# Shaping a minibinder against a CENP-V/GFA domain

Our target is a CENP-V/GFA domain-containing protein from Gammaproteobacteria, and the sequence we use may represent just one domain of it. The site is a patch of strands and neighbouring loops, where aromatic side chains lie among serines and lysines.

Here is the target: MHKGSCLCGAVSFRLRTEPKAVSNCHCRMCQKQHGAAFATYASLPKADLEYVSGQEQLTSYYSSEGVVRKFCSICGSNIEWSGSKKFPDWVSIAVASLDTRFDPKSVKDIHLESRACWLQKNEGQVGSDYT

And here is our starting design, a 94-residue minibinder: QYSLREAVELLREIGFDSPDEIESVEDDLFIYAMDAEDDEEAFREGKRYLLAVMREKGADLSEEEAEEAAEYIMNVVLESGAIEEFSAEFRALQ

Here is the predicted structure of the unmutated complex.
Amino acid sequence: MHKGSCLCGAVSFRLRTEPKAVSNCHCRMCQKQHGAAFATYASLPKADLEYVSGQEQLTSYYSSEGVVRKFCSICGSNIEWSGSKKFPDWVSIAVASLDTRFDPKSVKDIHLESRACWLQKNEGQVGSDYT
Amino acid sequence: QYSLREAVELLREIGFDSPDEIESVEDDLFIYAMDAEDDEEAFREGKRYLLAVMREKGADLSEEEAEEAAEYIMNVVLESGAIEEFSAEFRALQ
Repeated sequence: MHKGSCLCGAVSFRLRTEPKAVSNCHCRMCQKQHGAAFATYASLPKADLEYVSGQEQLTSYYSSEGVVRKFCSICGSNIEWSGSKKFPDWVSIAVASLDTRFDPKSVKDIHLESRACWLQKNEGQVGSDYT
Repeated sequence: QYSLREAVELLREIGFDSPDEIESVEDDLFIYAMDAEDDEEAFREGKRYLLAVMREKGADLSEEEAEEAAEYIMNVVLESGAIEEFSAEFRALQ
């Protein structure tokens, strides 16, 4: 159904089912790992994530007990998150790594208490440019 | 022992009356459970979410009834690891 890849193209994958439970995670760990204000993840059964090429190029980072974050060793693109104790057969995919159009019905923001301060100020700059 | 059917009936009582609404709350509960460090955090965050949604929907429940319903639903989530099962059970009850 869906296809995805890292920035350099060395890692490519397919999703056999539509991923669900889409979230924007604003936690500090996601900010640091992605170099971004938040990371968007969607979840699917591990059995439905199929690496087409380059799986051996993935580096695993163990960010907390049991939690594994995988990224391309060549370009650094984040691909998957796993290690939920409650849902061991599920994996989350960085939505930005998808190459096919993905239009989720809804997206849940989590950890908004940690959200990046620059997001709160971005719309105010238009007025100052004209004055 | 917690029952999947009873959890879905409680969701309907709260005001989740359509397949889309059941799927939405199912996904949100999954997100909180997947994100949580342990079962205690999952239970606390999911319960807080359900109570907030009950107030938003204007559920005709006392504070005590709302808390009991939220706790029951979360115990079903944590005991069975229910994802997609609320939606399936809702369709079966139609």

Every structure here is predicted, and every effect comes from a computed assessment of the interface, not from a measurement.

At the outset, the binder presents mainly its second helix. From there, F30, I31 and M34 rest against a target surface that includes A21, W81, F87, W90 and I110. Acidic binder residues pair with target K20, K86 and K105, and the fourth and fifth helices add further contacts. Each trial starts from the best design so far and is compared with it.

## Trial 1: D35Y

We begin with D35Y, in the second helix, and predicted affinity is higher. The aspartate lies against target I110 and H111, hydrogen bonding to the histidine. The tyrosine instead meets target W81 and hydrogen bonds to S92, while binder M34 gains contacts with target S84 and V91. A ring tipped with a hydroxyl plausibly suits this mixed aromatic and polar surface. We carry Y35 forward.

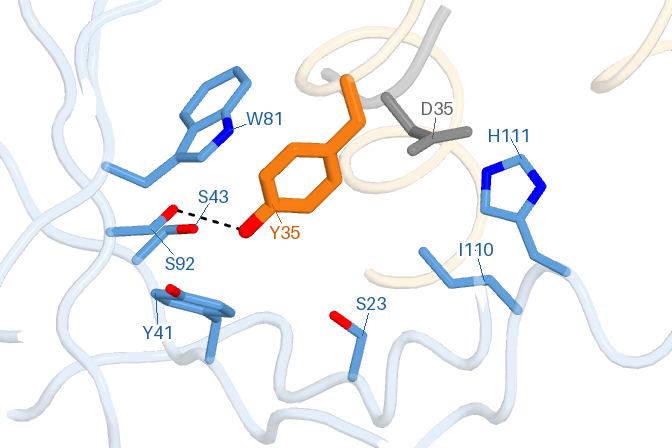
D35Y, with the old side chain in gray, the new one in orange, and target residues including W81, S92, I110 and H111 in blue. The close-ups each come from a single predicted structure, whose polar contacts are dashed; a bond that most other predictions lack is treated as absent in the text.

## Trial 2: M34Q/I83V

Next, M34Q/I83V is predicted to be neutral. Glutamine gives up methionine's packing against target S84, W90 and V91, but hydrogen bonds to S43 and S92. In the fifth helix, the valine exchanges target K20 for F87 and stays on W90. Polar gains may offset lost packing, and we keep neither substitution.

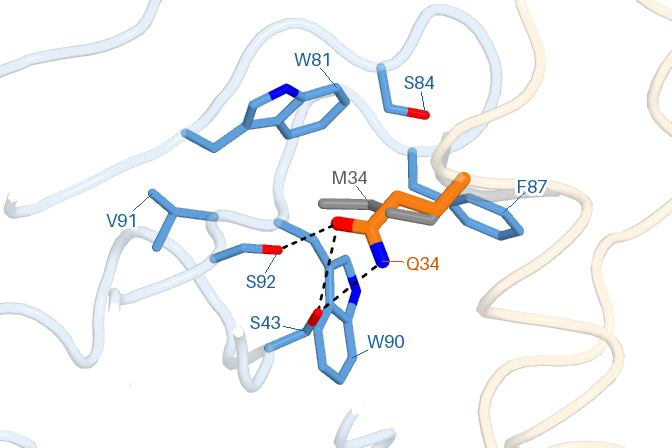
M34Q among target S43, W81, F87, W90 and S92.

## Trial 3: D17E

With D17E, predicted affinity is essentially unchanged. Neither acid makes a lasting contact with the target from this binder loop, so the extra length presumably has nothing to act on.

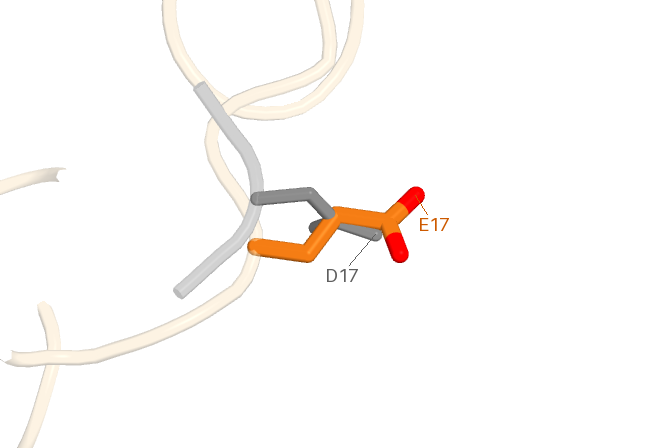
D17E, with no target residue near enough to draw.

## Trial 4: A33R/Y35A

Now take A33R/Y35A: the modelled interface deteriorates sharply. Arginine lies against target F87, just as the alanine before it does. At binder position 35, alanine touches target I110 but loses the W81 packing and the S92 hydrogen bond. Given the first trial, the missing tyrosine is a likely cause, although the arginine could contribute too.

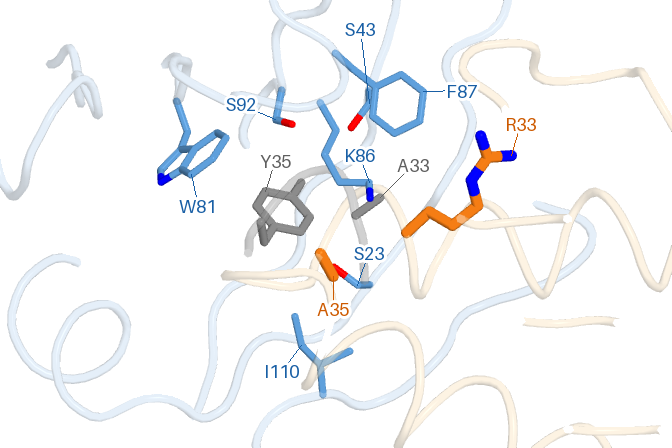
A33R and Y35A beside target W81, F87, S92 and I110.

## Trial 5: L78E

L78E, in the fourth helix, comes out level in the prediction. The leucine leans on target K86 and makes a backbone hydrogen bond with it. You might expect glutamate to pair with that lysine, but it finds no stable partner. These contacts appear dispensable, though without a gain we keep L78.

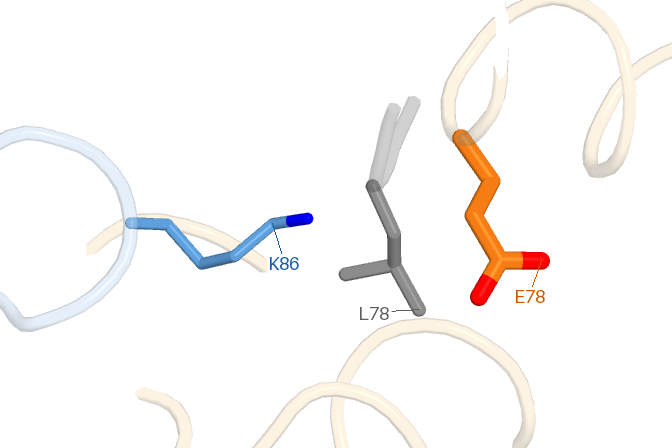
L78E next to target K86.

## Trial 6: F30M

Back in the second helix, F30M leaves predicted binding about where it was. The phenylalanine touches target A21, S43, F87 and W90, and methionine retains only the aromatic partners. Binder M34 also shifts, gaining target S43 while losing other packing. A flexible hydrophobic chain seems an adequate substitute, but F30 stays.

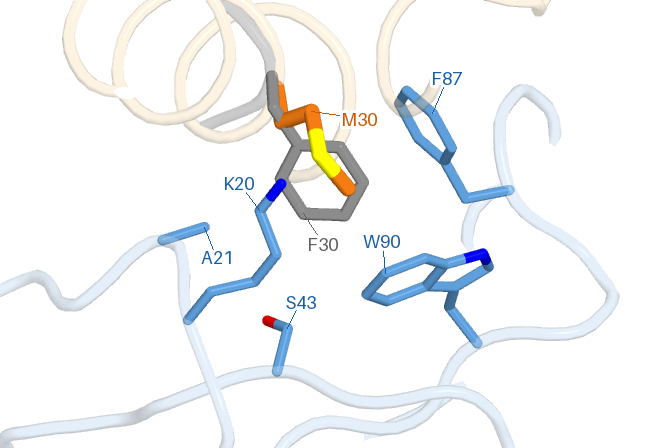
F30M with target A21, S43, F87 and W90.

## Trial 7: E26F/I31L

The pair E26F/I31L is predicted to diminish binding. Phenylalanine removes the glutamate's salt bridge to target K20 and settles on nothing in return. Leucine keeps target A21, S23 and K108, but trades I110 for V22. Either the lost charge or the altered branching could be responsible, and we cannot separate them here.

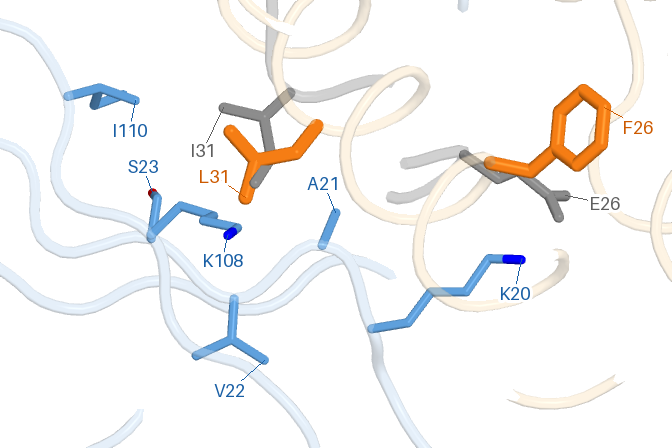
E26F and I31L near target K20, A21, V22, K108 and I110.

## Trial 8: F30W/E37Q

With F30W/E37Q, predicted affinity is much lower. Tryptophan still reaches target A21, F87 and W90, but no longer S43. In the binder loop after the helix, residue 37 loses its backbone hydrogen bond to target K85 and only grazes that lysine and target M29. The larger ring may fit poorly, the loop may lose a useful anchor, or both.

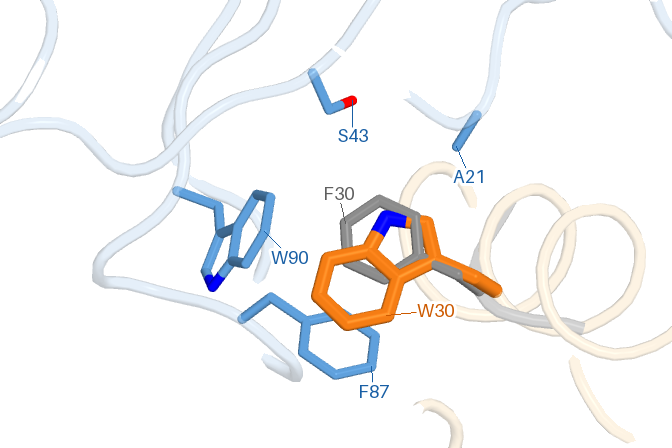
F30W against target A21, S43, F87 and W90.

## Trial 9: A33F/Y49T

A33F/Y49T makes little difference to the prediction. The new ring keeps alanine's contact with target F87 and extends to K86. Meanwhile, in the third helix, threonine gives up tyrosine's contact with target K108. The gain and loss could cancel, or both could be minor, and we adopt neither substitution.

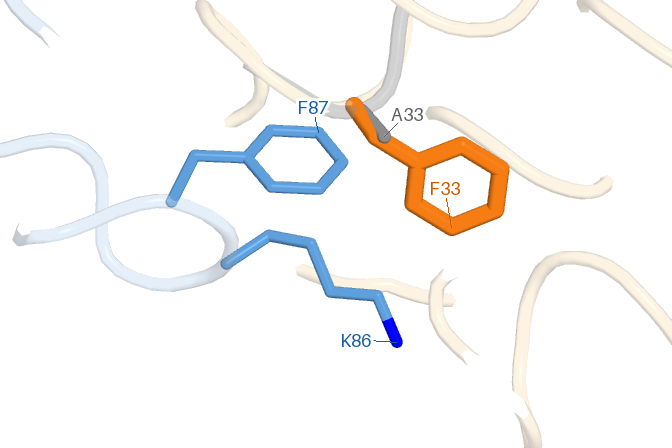
A33F alongside target K86 and F87.

## Trial 10: E84G

In the fifth helix, E84G is predicted to be neutral. In the best design so far, this glutamate only brushes target K20, and glycine does likewise. Elsewhere, binder A82 gains target W90, while binder E26 loses its salt bridge to target K20. The E84 side chain seems to contribute little, but it stays.

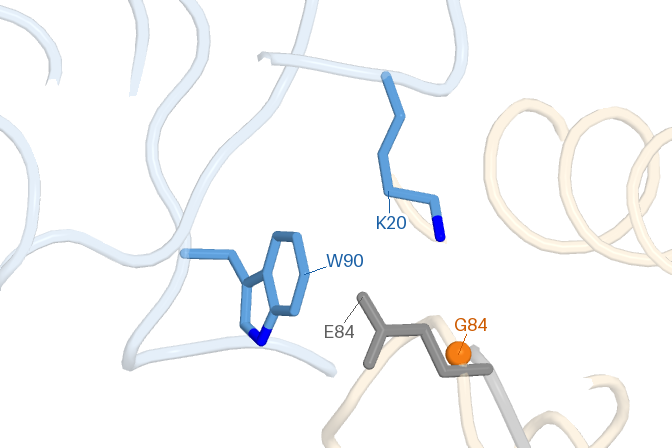
E84G near target K20 and W90.

## Trial 11: D27Q

D27Q comes out neither ahead nor behind in the prediction. Aspartate forms a salt bridge with target K20 and touches A21. Glutamine instead hydrogen bonds to the K20 backbone and to target S106, and binder E26 also loses its bridge to that lysine. Hydrogen bonds may compensate for the charge pairing, and we retain D27.

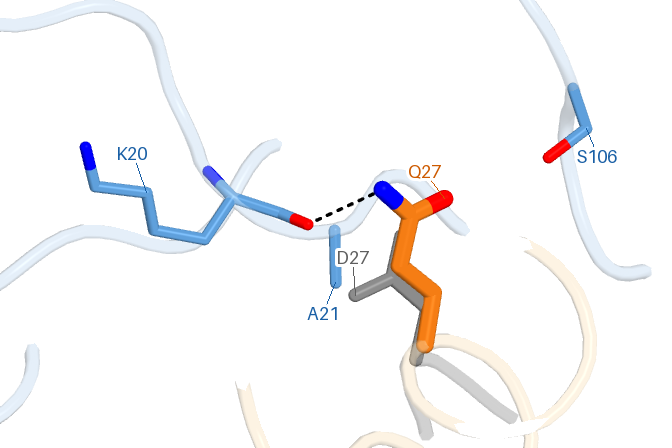
D27Q with target K20, A21 and S106.

## Trial 12: E21D/I83V

E21D/I83V is predicted to boost binding. Binder residue 21, in the second helix, has no persistent target contact in either form. The valine rests on target F87, where isoleucine meets K20 and W90. These contacts don't explain the gain, and remember that I83V brought no net change alongside M34Q. We carry E21D and I83V forward together, crediting neither alone.

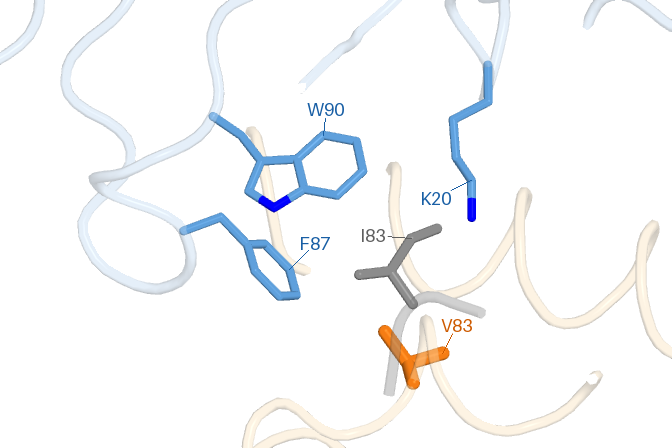
I83V beside target K20, F87 and W90.

## Trial 13: F30L

The single substitution F30L is predicted to be strongly deleterious. Leucine keeps target A21, F87 and W90 but loses S43. Farther along, binder M34 stops packing against target S84, and binder E37 loses its backbone hydrogen bond to target K85.

Recall that methionine also lost target S43 and was tolerated, albeit in an earlier design, so that contact alone is an unlikely explanation. Perhaps branched leucine fits badly where a flat ring or a flexible chain can settle.

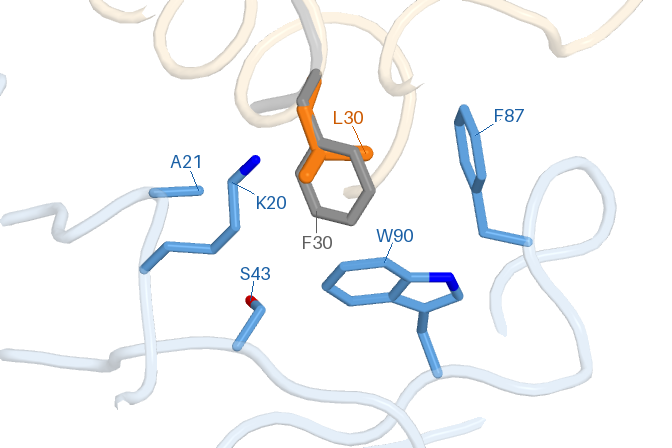
F30L among target A21, S43, F87 and W90.

## Trial 14: I31F/Y35Q

I31F/Y35Q comes out far behind in the prediction. Beforehand, the isoleucine sits against target A21, S23, K108 and I110, and the tyrosine engages target W81 and S92. Afterwards, the binder cannot be placed reliably, so we have no new contacts to read. Crowding at position 31 and loss of the ring at 35 are both reasonable guesses.

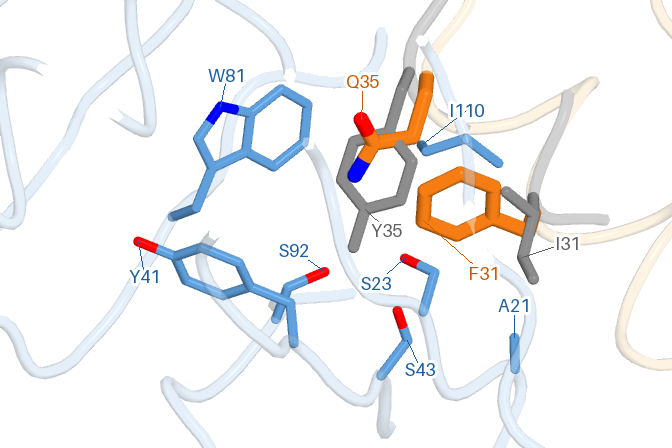
I31F and Y35Q with target A21, S23, W81, S92 and I110.

## Trial 15: M34E/Y35M

For M34E/Y35M, predicted affinity falls steeply. Here too, the binder's placement is uncertain. The original methionine lies among target W81, F87, W90 and V91, where burying a charge would probably be costly, even though neutral glutamine was tolerated alongside I83V. The pair also removes the tyrosine hydroxyl that bonds to target S92, so the blame may be shared.

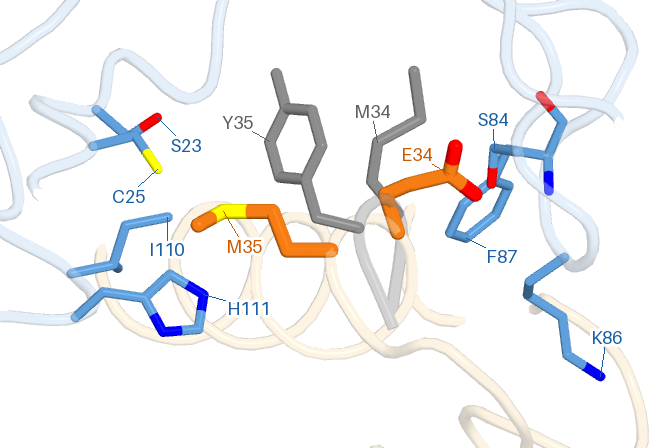
M34E and Y35M, laid onto the earlier design's pose, with target residues including S23, S84, F87 and I110.

## Trial 16: S24I/E84L

With S24I/E84L, the modelled interface improves. In the second helix, a serine without a regular partner becomes an isoleucine resting on target S106. In the fifth, a glutamate that skims target K20 becomes a leucine against W90. Binder A33 loses target F87, but the added nonpolar packing plausibly outweighs that. We cannot say which substitution matters more, and both go forward.

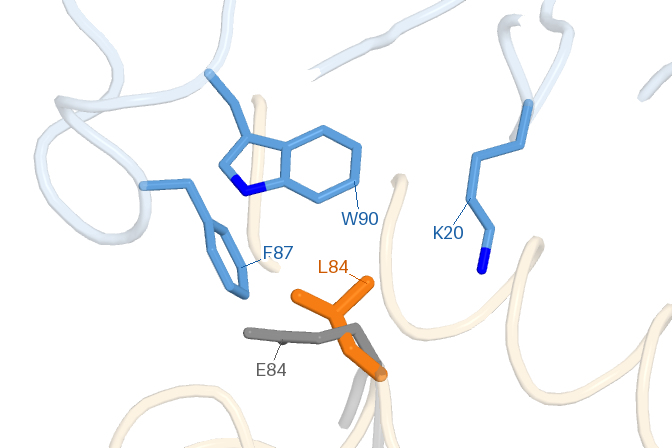
E84L near target K20, F87 and W90.

## Trial 17: D28Q

D28Q, in the second helix, gives lower predicted affinity. Both side chains lie against target K108, but with glutamine, binder Y32 and Y49 lose contact with that lysine. New contacts elsewhere, including a hydrogen bond from binder Y35 to target S43, apparently don't compensate. The negative charge may help hold the lysine beside the tyrosines, so D28 stays.

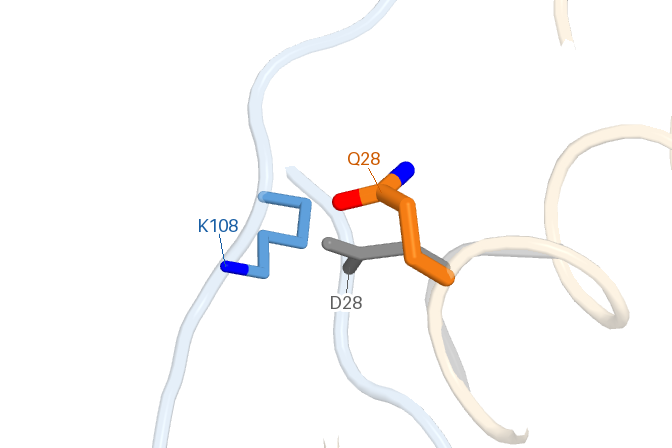
D28Q next to target K108.

## Trial 18: G81Y

G81Y, in the loop before the fifth helix, is predicted to be neutral. Glycine hardly reaches target F87, whereas tyrosine lies against F87 and D89 and hydrogen bonds to the latter. However, binder D39 loses its salt bridge to target K86, which may offset the added contacts. We keep the glycine.

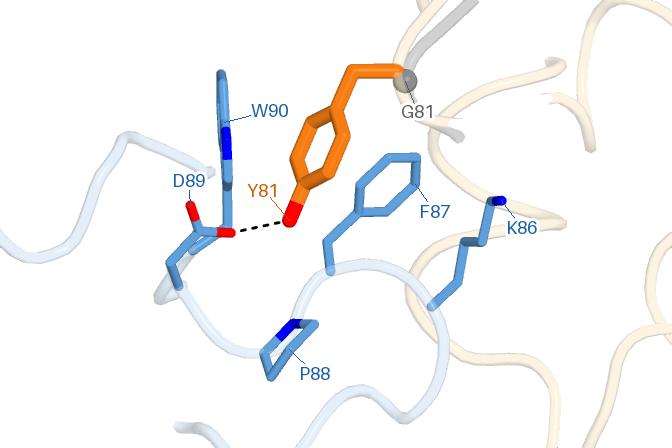
G81Y with target K86, F87, D89 and W90.

## What this target wants from a binder

The best design overall comes from trial 16. It carries E21D/S24I/D35Y/I83V/E84L, comes out far ahead of the start in the prediction, and has a confidently modelled interface.

Here is its sequence: QYSLREAVELLREIGFDSPDDIEIVEDDLFIYAMYAEDDEEAFREGKRYLLAVMREKGADLSEEEAEEAAEYIMNVVLESGAVLEFSAEFRALQ

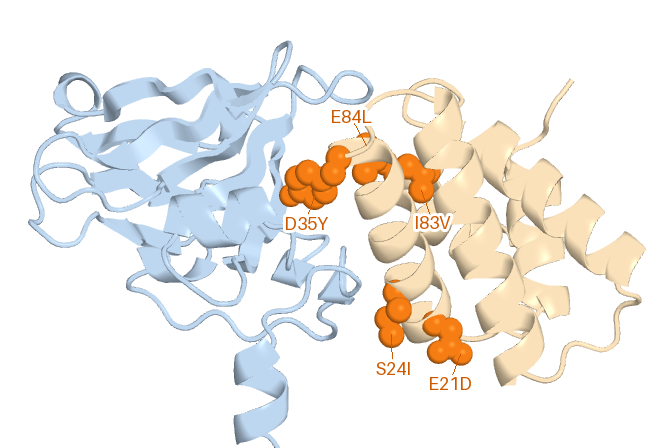
The whole final complex, with the target in pale blue, the binder in pale orange, and side chains that differ from the start as orange spheres.

So what should you take away? The predictions favor a helix that presents closely fitted side chains at binder positions 30, 31, 34 and 35. Tyrosine at 35 is the clearest single gain, offering a ring to target W81 and a hydroxyl to S92. At 30, phenylalanine suits target F87 and W90, and methionine is tolerated. Isoleucine at 31 and methionine at 34 complete the core, although their alternatives were tried only in pairs.

Around that core, the predictions favor aspartate at binder position 28, beside target K108, and the nonpolar pair I24 and L84, against target S106 and W90. Binder D21 and V83 are favored as a pair, though neither holds a steady target contact in the final model. Acids face target K20, K86 and K105, but some of those salt bridges can be traded for other contacts at no predicted cost.

The predictions argue against leucine at binder position 30 and glutamine at 28. They also disfavor every tested pair that removes Y35, replaces I31, puts tryptophan at 30 or puts a charge at 34. Above all, they favor preserving the shape of the core, where even one hydrophobic residue in place of another can greatly lower predicted affinity.